Engineer: The target is a cupin domain-containing protein, or possibly one domain of it: MPRNVDRSLTGRIGRVTGRVGPGTIGEVMLPFRGGTSAFHAHPFDKTSIFAVGDEVLVIYYEPPQTVYVDELPDVLRHEPTEPRR

The starting binder is a nanobody, numbered sequentially along its chain: QVQLVETGGGLVQPGGSLRLSCTASGYNIEDYTHNWVRQAPGKGLEWLSGIRGGSGTTYYVDSVKGRFTISRDNAKNTLYLQMNSLQPDDTAVYFCARQLRTYLPDSGGYWGQGTQVTVSS

Predicted structure:
């Protein structure tokens, strides 16, 4: 059976375009269906805050247009050949 | 001194399994969130799985759910990635990474040198 990679958004990196935080509905832009689309965004841990311009990791996708996001892991900001100490 | 060392990679046939280990020194793994990521030849980094410090809550990219399991053994200060049903597109160098806390914006994480996994007939 084919993988459902075209419909899965988990693991993708998005850019915050509307503040993400507890008690509000934020917005992130994500690659989607060959382009980019806006998604409603909530913090996955229910407490984190992400400002417009931040990059975030999608942890959970709630179709059709909602994602739950978390901080981008530091390793994804840097090449593995640039170790941090 | 903080170190992470990945081991357990190797050559495996499609459908096979491997367990990767990530042994940490200089800190207690239960105090930090850790992630497994991989880099396929000529590609960028791909996030696979994480395990939160304290609670041990785990989460996965959808493409590996049901096939990969992250875990930790606090007594051995070691994280694991059990990988089942491996396919050729899982071929990559696999890294474990410690996440620093988000309140330190310039803080980096630590990651090891990686371990090669090759899935081929």
């Amino acid at each position: 059976m084919p993988r459902n990679v075209d419909r899965s958004l988990t693991g993708r990196i998005g850019r915050v375009t509307g503040r993400v935080g507890p008690g509000t509905i934020g917005e992130v832009m994500l690659p989607f269906r060959g382009g980019t689309s806006a998604f409603h965004a909530h913090p996955f841990d229910k407490t984190s805050i992400f400002a417009v311009g931040d990059e975030v990791l999608v942890i959970y996708y709630e179709p059709p247009q909602t994602v739950y996001v978390d901080e981008l892991p530091d390793v994804l900001r840097h090449e593995p050949t640039e170790p941090r100490r | 001194q903080v170190q992470l060392v990945e081991t357990g990679g190797g050559l495996v046939q499609p459908g096979g399994s491997l367990r990767l280990s990530c042994t940490a020194s200089g800190y207690n793994i239960e105090d930090y969130t850790h992630n497994w990521v991989r880099q396929a030849p000529g590609k960028g980094l791909e996030w696979l799985s994480g395990i939160r410090g304290g609670s041990g809550t785990t989460y996965y990219v959808d493409s590996v759910k049901g096939r990969f399991t992250i875990s930790r053994d606090n007594a051995k200060n070691t994280l694991y990635l059990q990988m089942n049903s491996l396919q050729p597109d899982d071929t990559a160098v696999y890294f474990c990474a410690r996440q620093l806390r988000t309140y330190l914006p310039d803080s980096g994480g630590y990651w090891g040198q990686g371990t090669q996994v090759t899935v081929s007939s």

Where does it sit?

Analyst: The structures and binding outcomes here are all computer predictions, with nothing measured. The site centres on target residues Asp70 to Leu76, which run from a strand into a short helix and mix acidic with nonpolar side chains. It extends to the target's Thr10, Phe44, Ile59 and C-terminal loop.

Engineer: Each mutant builds on the best design so far and is compared with it, and only improvements carry forward. What about Q99S in CDR3? Gln99 hydrogen-bonds to target Glu71 and Asp74 and rests against Pro73.

Analyst: It is predicted to bind worse. No reliable pose emerges, but serine is probably too short to reach those partners.

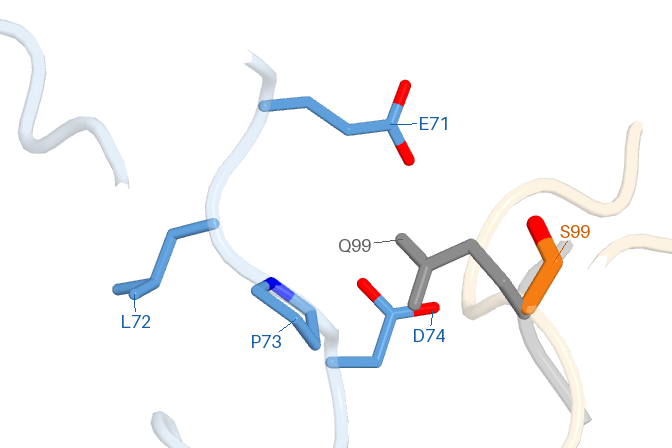
Q99S beside target Glu71, Pro73 and Asp74, with the old side chain gray, the new one orange and target residues blue. Here and below, any dashes link polar atoms that lie close in one sampled model; a bond that most other predictions lack is treated as absent in the text.

Engineer: And Q99D, replacing the same hydrogen-bonding amide?

Analyst: That is predicted to be severely damaging. Its placement is uncertain, though a carboxylate would likely repel target Glu71 and Asp74.

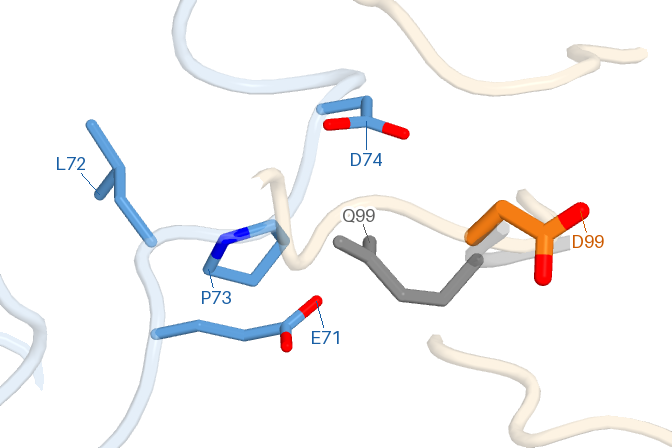
Q99D overlaid on the earlier pose, with target Glu71 to Asp74.

Engineer: CDR3's Tyr110 only grazes target Arg84. What does Y110Q do?

Analyst: It is predicted to be tolerated, without gain. Gln110 makes no lasting contact, and binder Gln99 loses its hydrogen bonds to the side chains of target Glu71 and Asp74. Those particular bonds may therefore be dispensable.

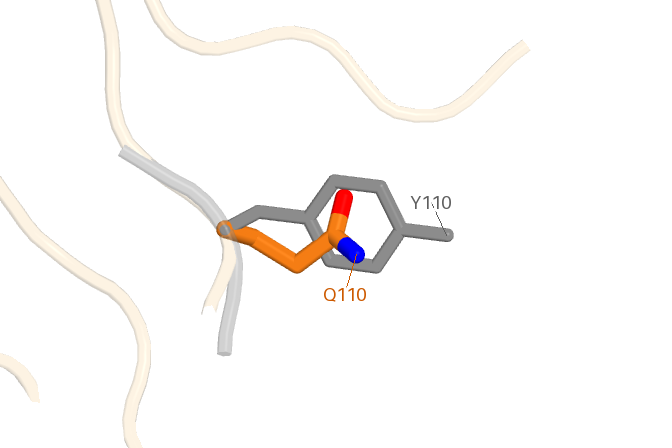
Y110Q, with no target residue near enough to draw.

Engineer: In CDR2, Tyr59 lies against target Phe44 and Ile59. How does Y59H fare?

Analyst: Predicted binding is about the same. Histidine touches both residues too, so one ring apparently stands in for the other.

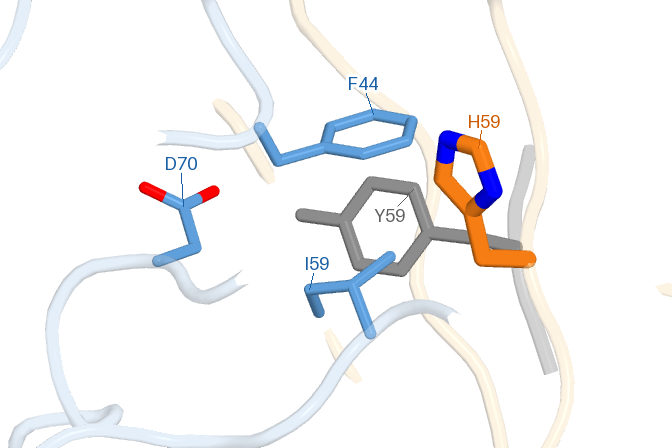
Y59H with target Phe44, Ile59 and Asp70.

Engineer: What about G108Y, where CDR3's glycine brushes target Asp74 and Arg84?

Analyst: This mutant is predicted to bind far worse. It has no dependable pose; the large ring may crowd the interface or distort the loop.

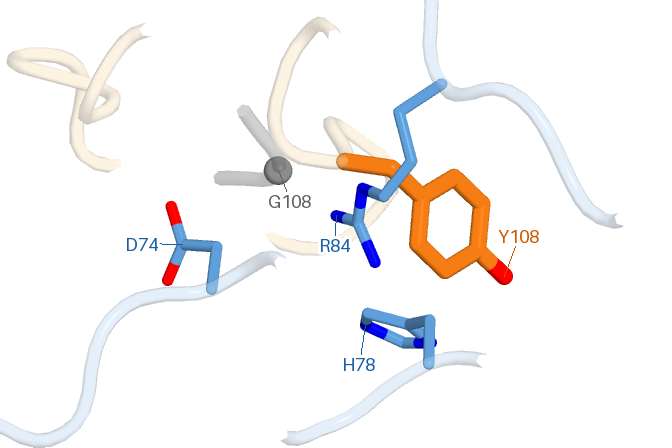
G108Y overlaid on the earlier pose, with target Asp74, His78 and Arg84.

Engineer: Ala97, at the base of CDR3, contacts target Val75. And A97W?

Analyst: The prediction is heavy damage, with no settled pose. Binder Val37, Leu45 and Trp111 already surround that valine, probably leaving no room for an indole.

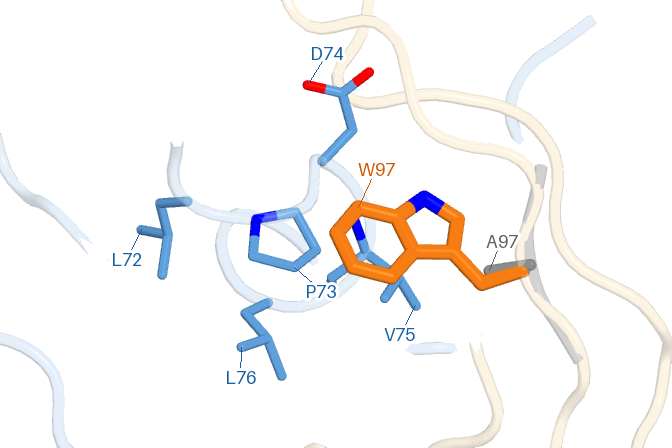
A97W overlaid on the earlier pose, with target Leu72 to Leu76.

Engineer: CDR3's Thr102 leans on target Glu71. What happens with T102L?

Analyst: Leucine is predicted to be neutral. It has no stable target contact, suggesting that the threonine's contact matters little.

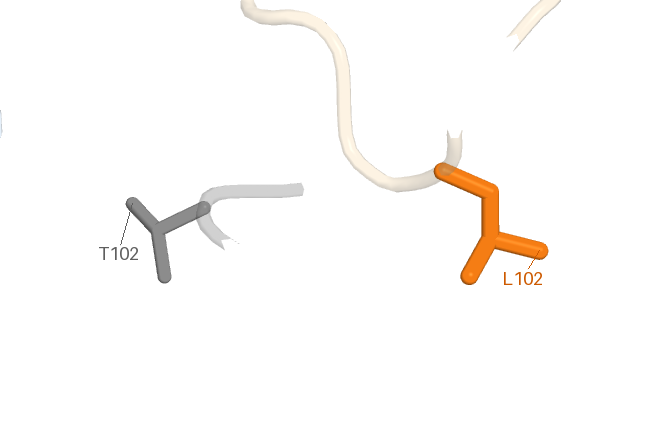
T102L, with no target residue within drawing range.

Engineer: How about Q99Y, at the glutamine that bonds to target Glu71 and Asp74?

Analyst: It is predicted to bind much worse. The new contacts are unclear, but a rigid ring plausibly cannot fit where the slender glutamine does.

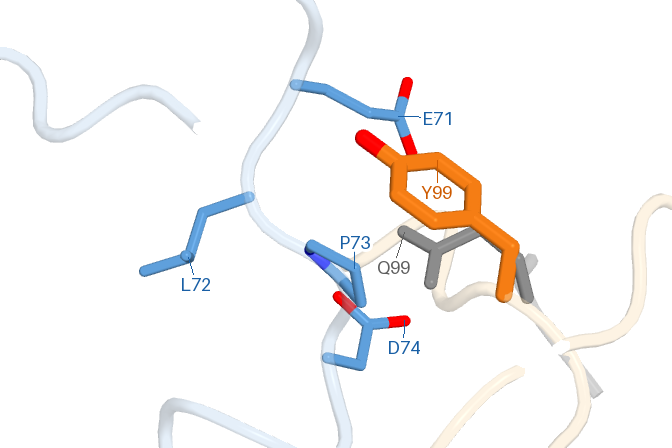
Q99Y overlaid on the earlier pose, with target Glu71 to Asp74.

Engineer: And G108A, at the glycine skimming target Asp74 and Arg84?

Analyst: Predicted binding hardly changes. Ala108 holds no steady contact, while binder Trp47 gains target Leu76 and binder Gln99 stops resting against Glu71. The position seems to have room for a methyl group, though not for tyrosine's ring.

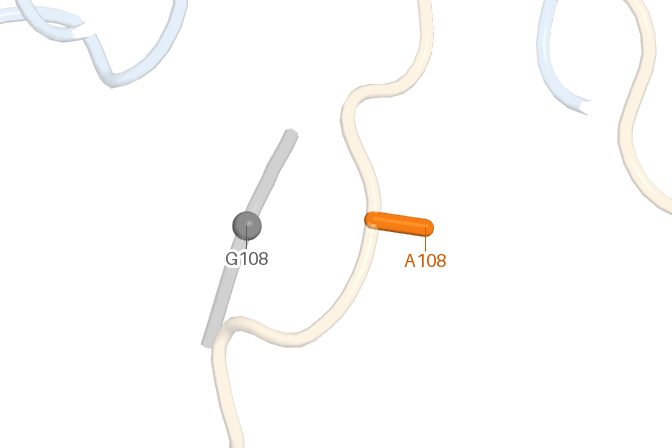
G108A, with no target residue close enough to show.

Engineer: What does Q99F do in place of the amide facing target Glu71, Pro73 and Asp74?

Analyst: It is predicted to be very damaging and gives no trustworthy pose. Phenylalanine adds bulk and its side chain cannot hydrogen-bond, a likely mismatch for this polar spot.

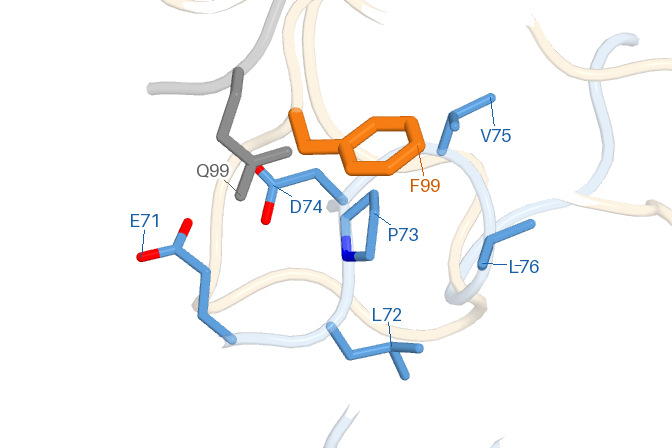
Q99F overlaid on the earlier pose, with target Glu71 to Leu76.

Engineer: Still on the starting design, what about T102R, at the threonine touching target Glu71?

Analyst: This mutant is predicted to bind better and becomes the best design so far. Arg102 has no persistent partner. Elsewhere, binder Leu100 now meets target Asp74, while binder Gly109 loses its backbone hydrogen bond to it. These contacts don't clearly explain the gain, though longer-range attraction to the acidic patch could be why arginine helps and leucine doesn't.

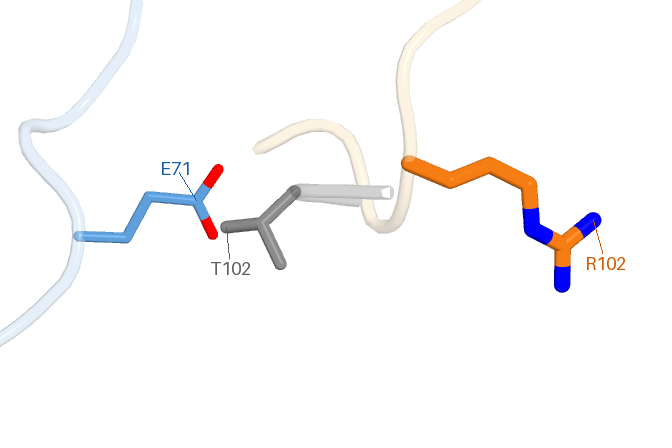
T102R with target Glu71.

Engineer: With Arg102 in place, binder Gln99 bonds to the target's Glu71 and Asp74 side chains and to its backbone at Leu72 and Asp74. How does Q99D fare here?

Analyst: Again it is predicted to bind far worse, without a reliable pose. The added arginine apparently cannot offset an acid facing other acids.

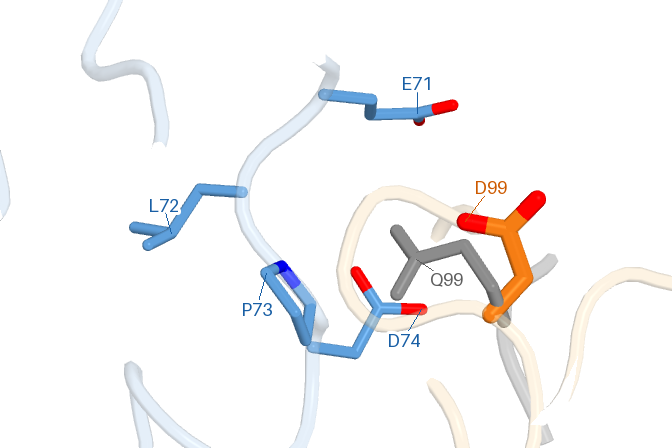
Q99D overlaid on the earlier pose, beside target Glu71, Leu72, Pro73 and Asp74.

Engineer: And Q99H, starting from those same hydrogen bonds?

Analyst: Histidine is predicted to be damaging. It lies against target Glu71 and Pro73 but makes none of the bonds, probably because its ring cannot match glutamine's reach and angle.

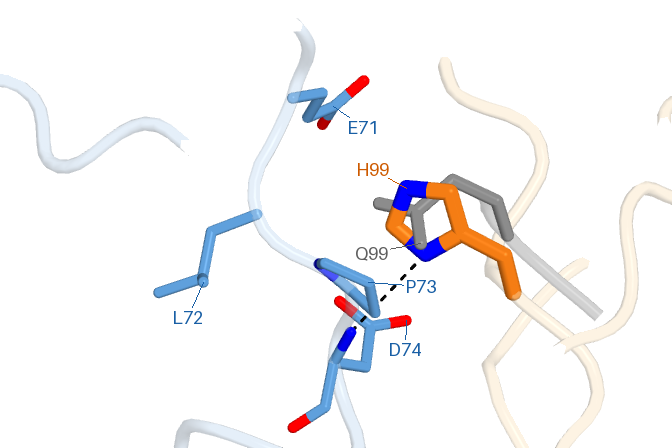
Q99H with target Glu71 to Asp74.

Engineer: What about Y59T, at the tyrosine covering target Phe44 and Ile59?

Analyst: It is predicted to be advantageous, so it joins T102R in the best design so far. Threonine touches the same pair, which leaves the gain unexplained by contacts alone. A compact, branched side chain may simply sit more comfortably there.

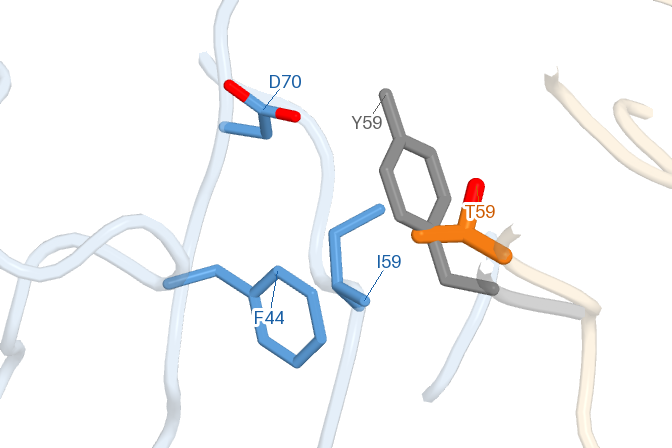
Y59T with target Phe44, Ile59 and Asp70.

Engineer: Binder Gln99 now bonds to the target backbone at Leu72 and Asp74 and touches Pro73. What does Q99F do in this setting?

Analyst: Much worse binding is predicted, and no pose is convincing. A phenyl ring cannot supply those backbone bonds, which may be glutamine's main contribution.

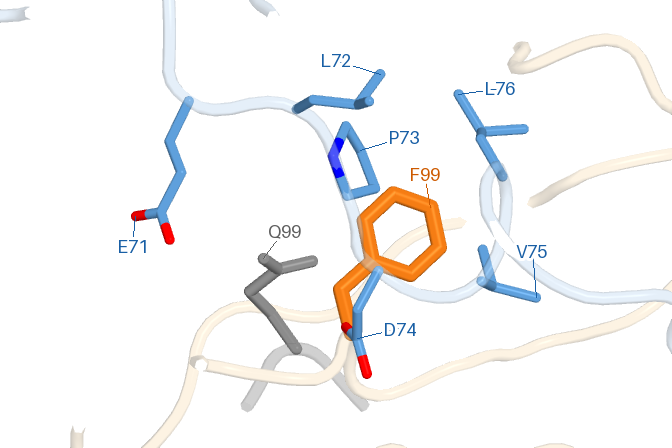
Q99F overlaid on the earlier pose, beside target Glu71 to Leu76.

Engineer: CDR2's Arg52 forms salt bridges with target Asp45 and Asp70. And R52D?

Analyst: The substitution is predicted to be strongly damaging. Asp52 keeps no steady target contact. Reversing the charge removes both bridges and presumably adds repulsion.

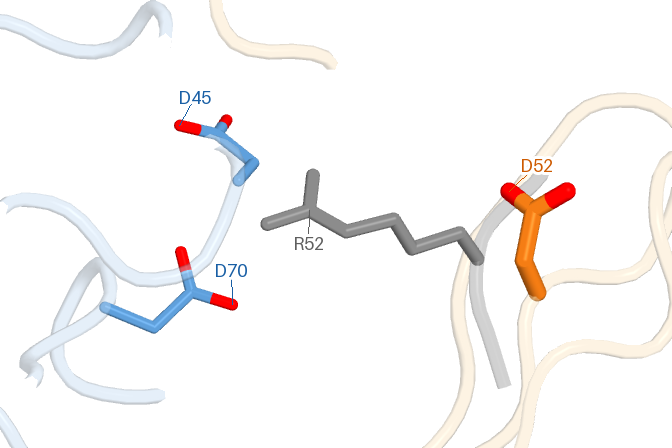
R52D with target Asp45 and Asp70.

Engineer: Binder Thr59 sits against target Phe44 and Ile59. How does T59P compare?

Analyst: It is predicted to bind worse. Proline retains only target Ile59, and binder Thr57 takes up Phe44. Binder Trp47 trades target Ile59 for Thr10 and Leu76, while binder Val61 loses its contact with Thr10 and Asp62 its backbone bond to it. Proline lacks a backbone NH and may distort this stretch of the nanobody, shifting its neighbours.

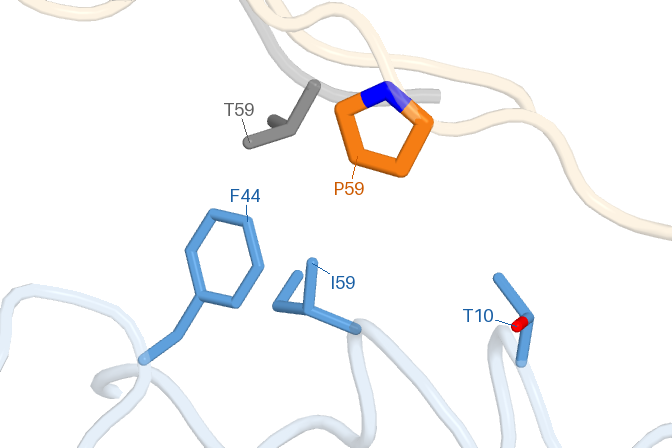
T59P with target Thr10, Phe44 and Ile59.

Engineer: CDR3's Leu100 touches target Asp74 and makes a backbone hydrogen bond to it. What about L100H?

Analyst: Better binding is predicted, and the substitution is kept. His100 preserves both interactions and adds hydrogen bonds to target Glu71 and Asp74, while binder Trp111 also reaches Asp74. A hydrogen-bond donor likely suits these carboxylates better than leucine's hydrocarbon does.

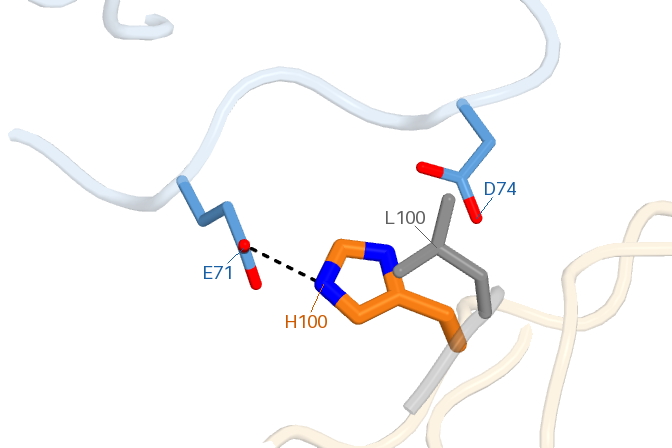
L100H with target Glu71 and Asp74.

Engineer: Which design is best overall?

Analyst: Y59T/L100H/T102R, which has a confidently modelled interface and is predicted to bind far better than the start: QVQLVETGGGLVQPGGSLRLSCTASGYNIEDYTHNWVRQAPGKGLEWLSGIRGGSGTTTYVDSVKGRFTISRDNAKNTLYLQMNSLQPDDTAVYFCARQHRRYLPDSGGYWGQGTQVTVSS

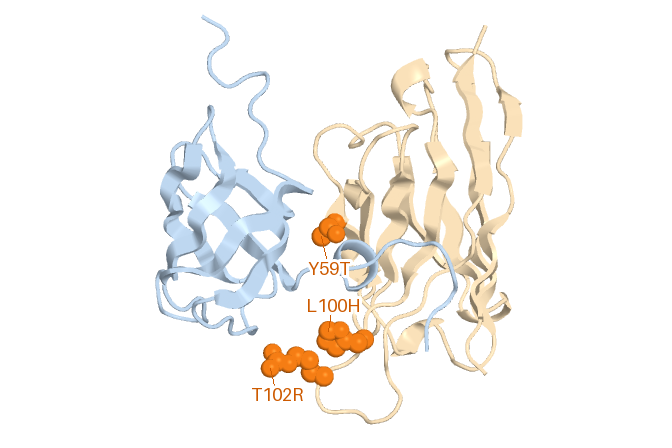
The whole final complex, with the target pale blue, the binder pale orange and the Y59T/L100H/T102R side chains as orange spheres.

Engineer: So what does this target want from a binder?

Analyst: The predictions favor hydrogen-bond donors and positive charge facing its acidic residues. Binder Arg52 bridges target Asp45 and Asp70, binder His100 bonds to target Glu71 and Asp74, and arginine is preferred at binder position 102 even without a fixed partner. Binder Gln99 reaches the target backbone and outperforms every replacement tried.

The modelled interface also rests on nonpolar packing. Binder Val37, Leu45, Ala97 and Trp111 enclose target Val75, and binder Trp47 covers target Leu57 and Ile59, although only Ala97 is varied among these. Against target Phe44 and Ile59, threonine is favored over the rings tried at binder position 59.

On the binder, the predictions argue against acids at 52 or 99, large aromatics at 97, 99 or 108, serine or histidine at 99, and proline at 59.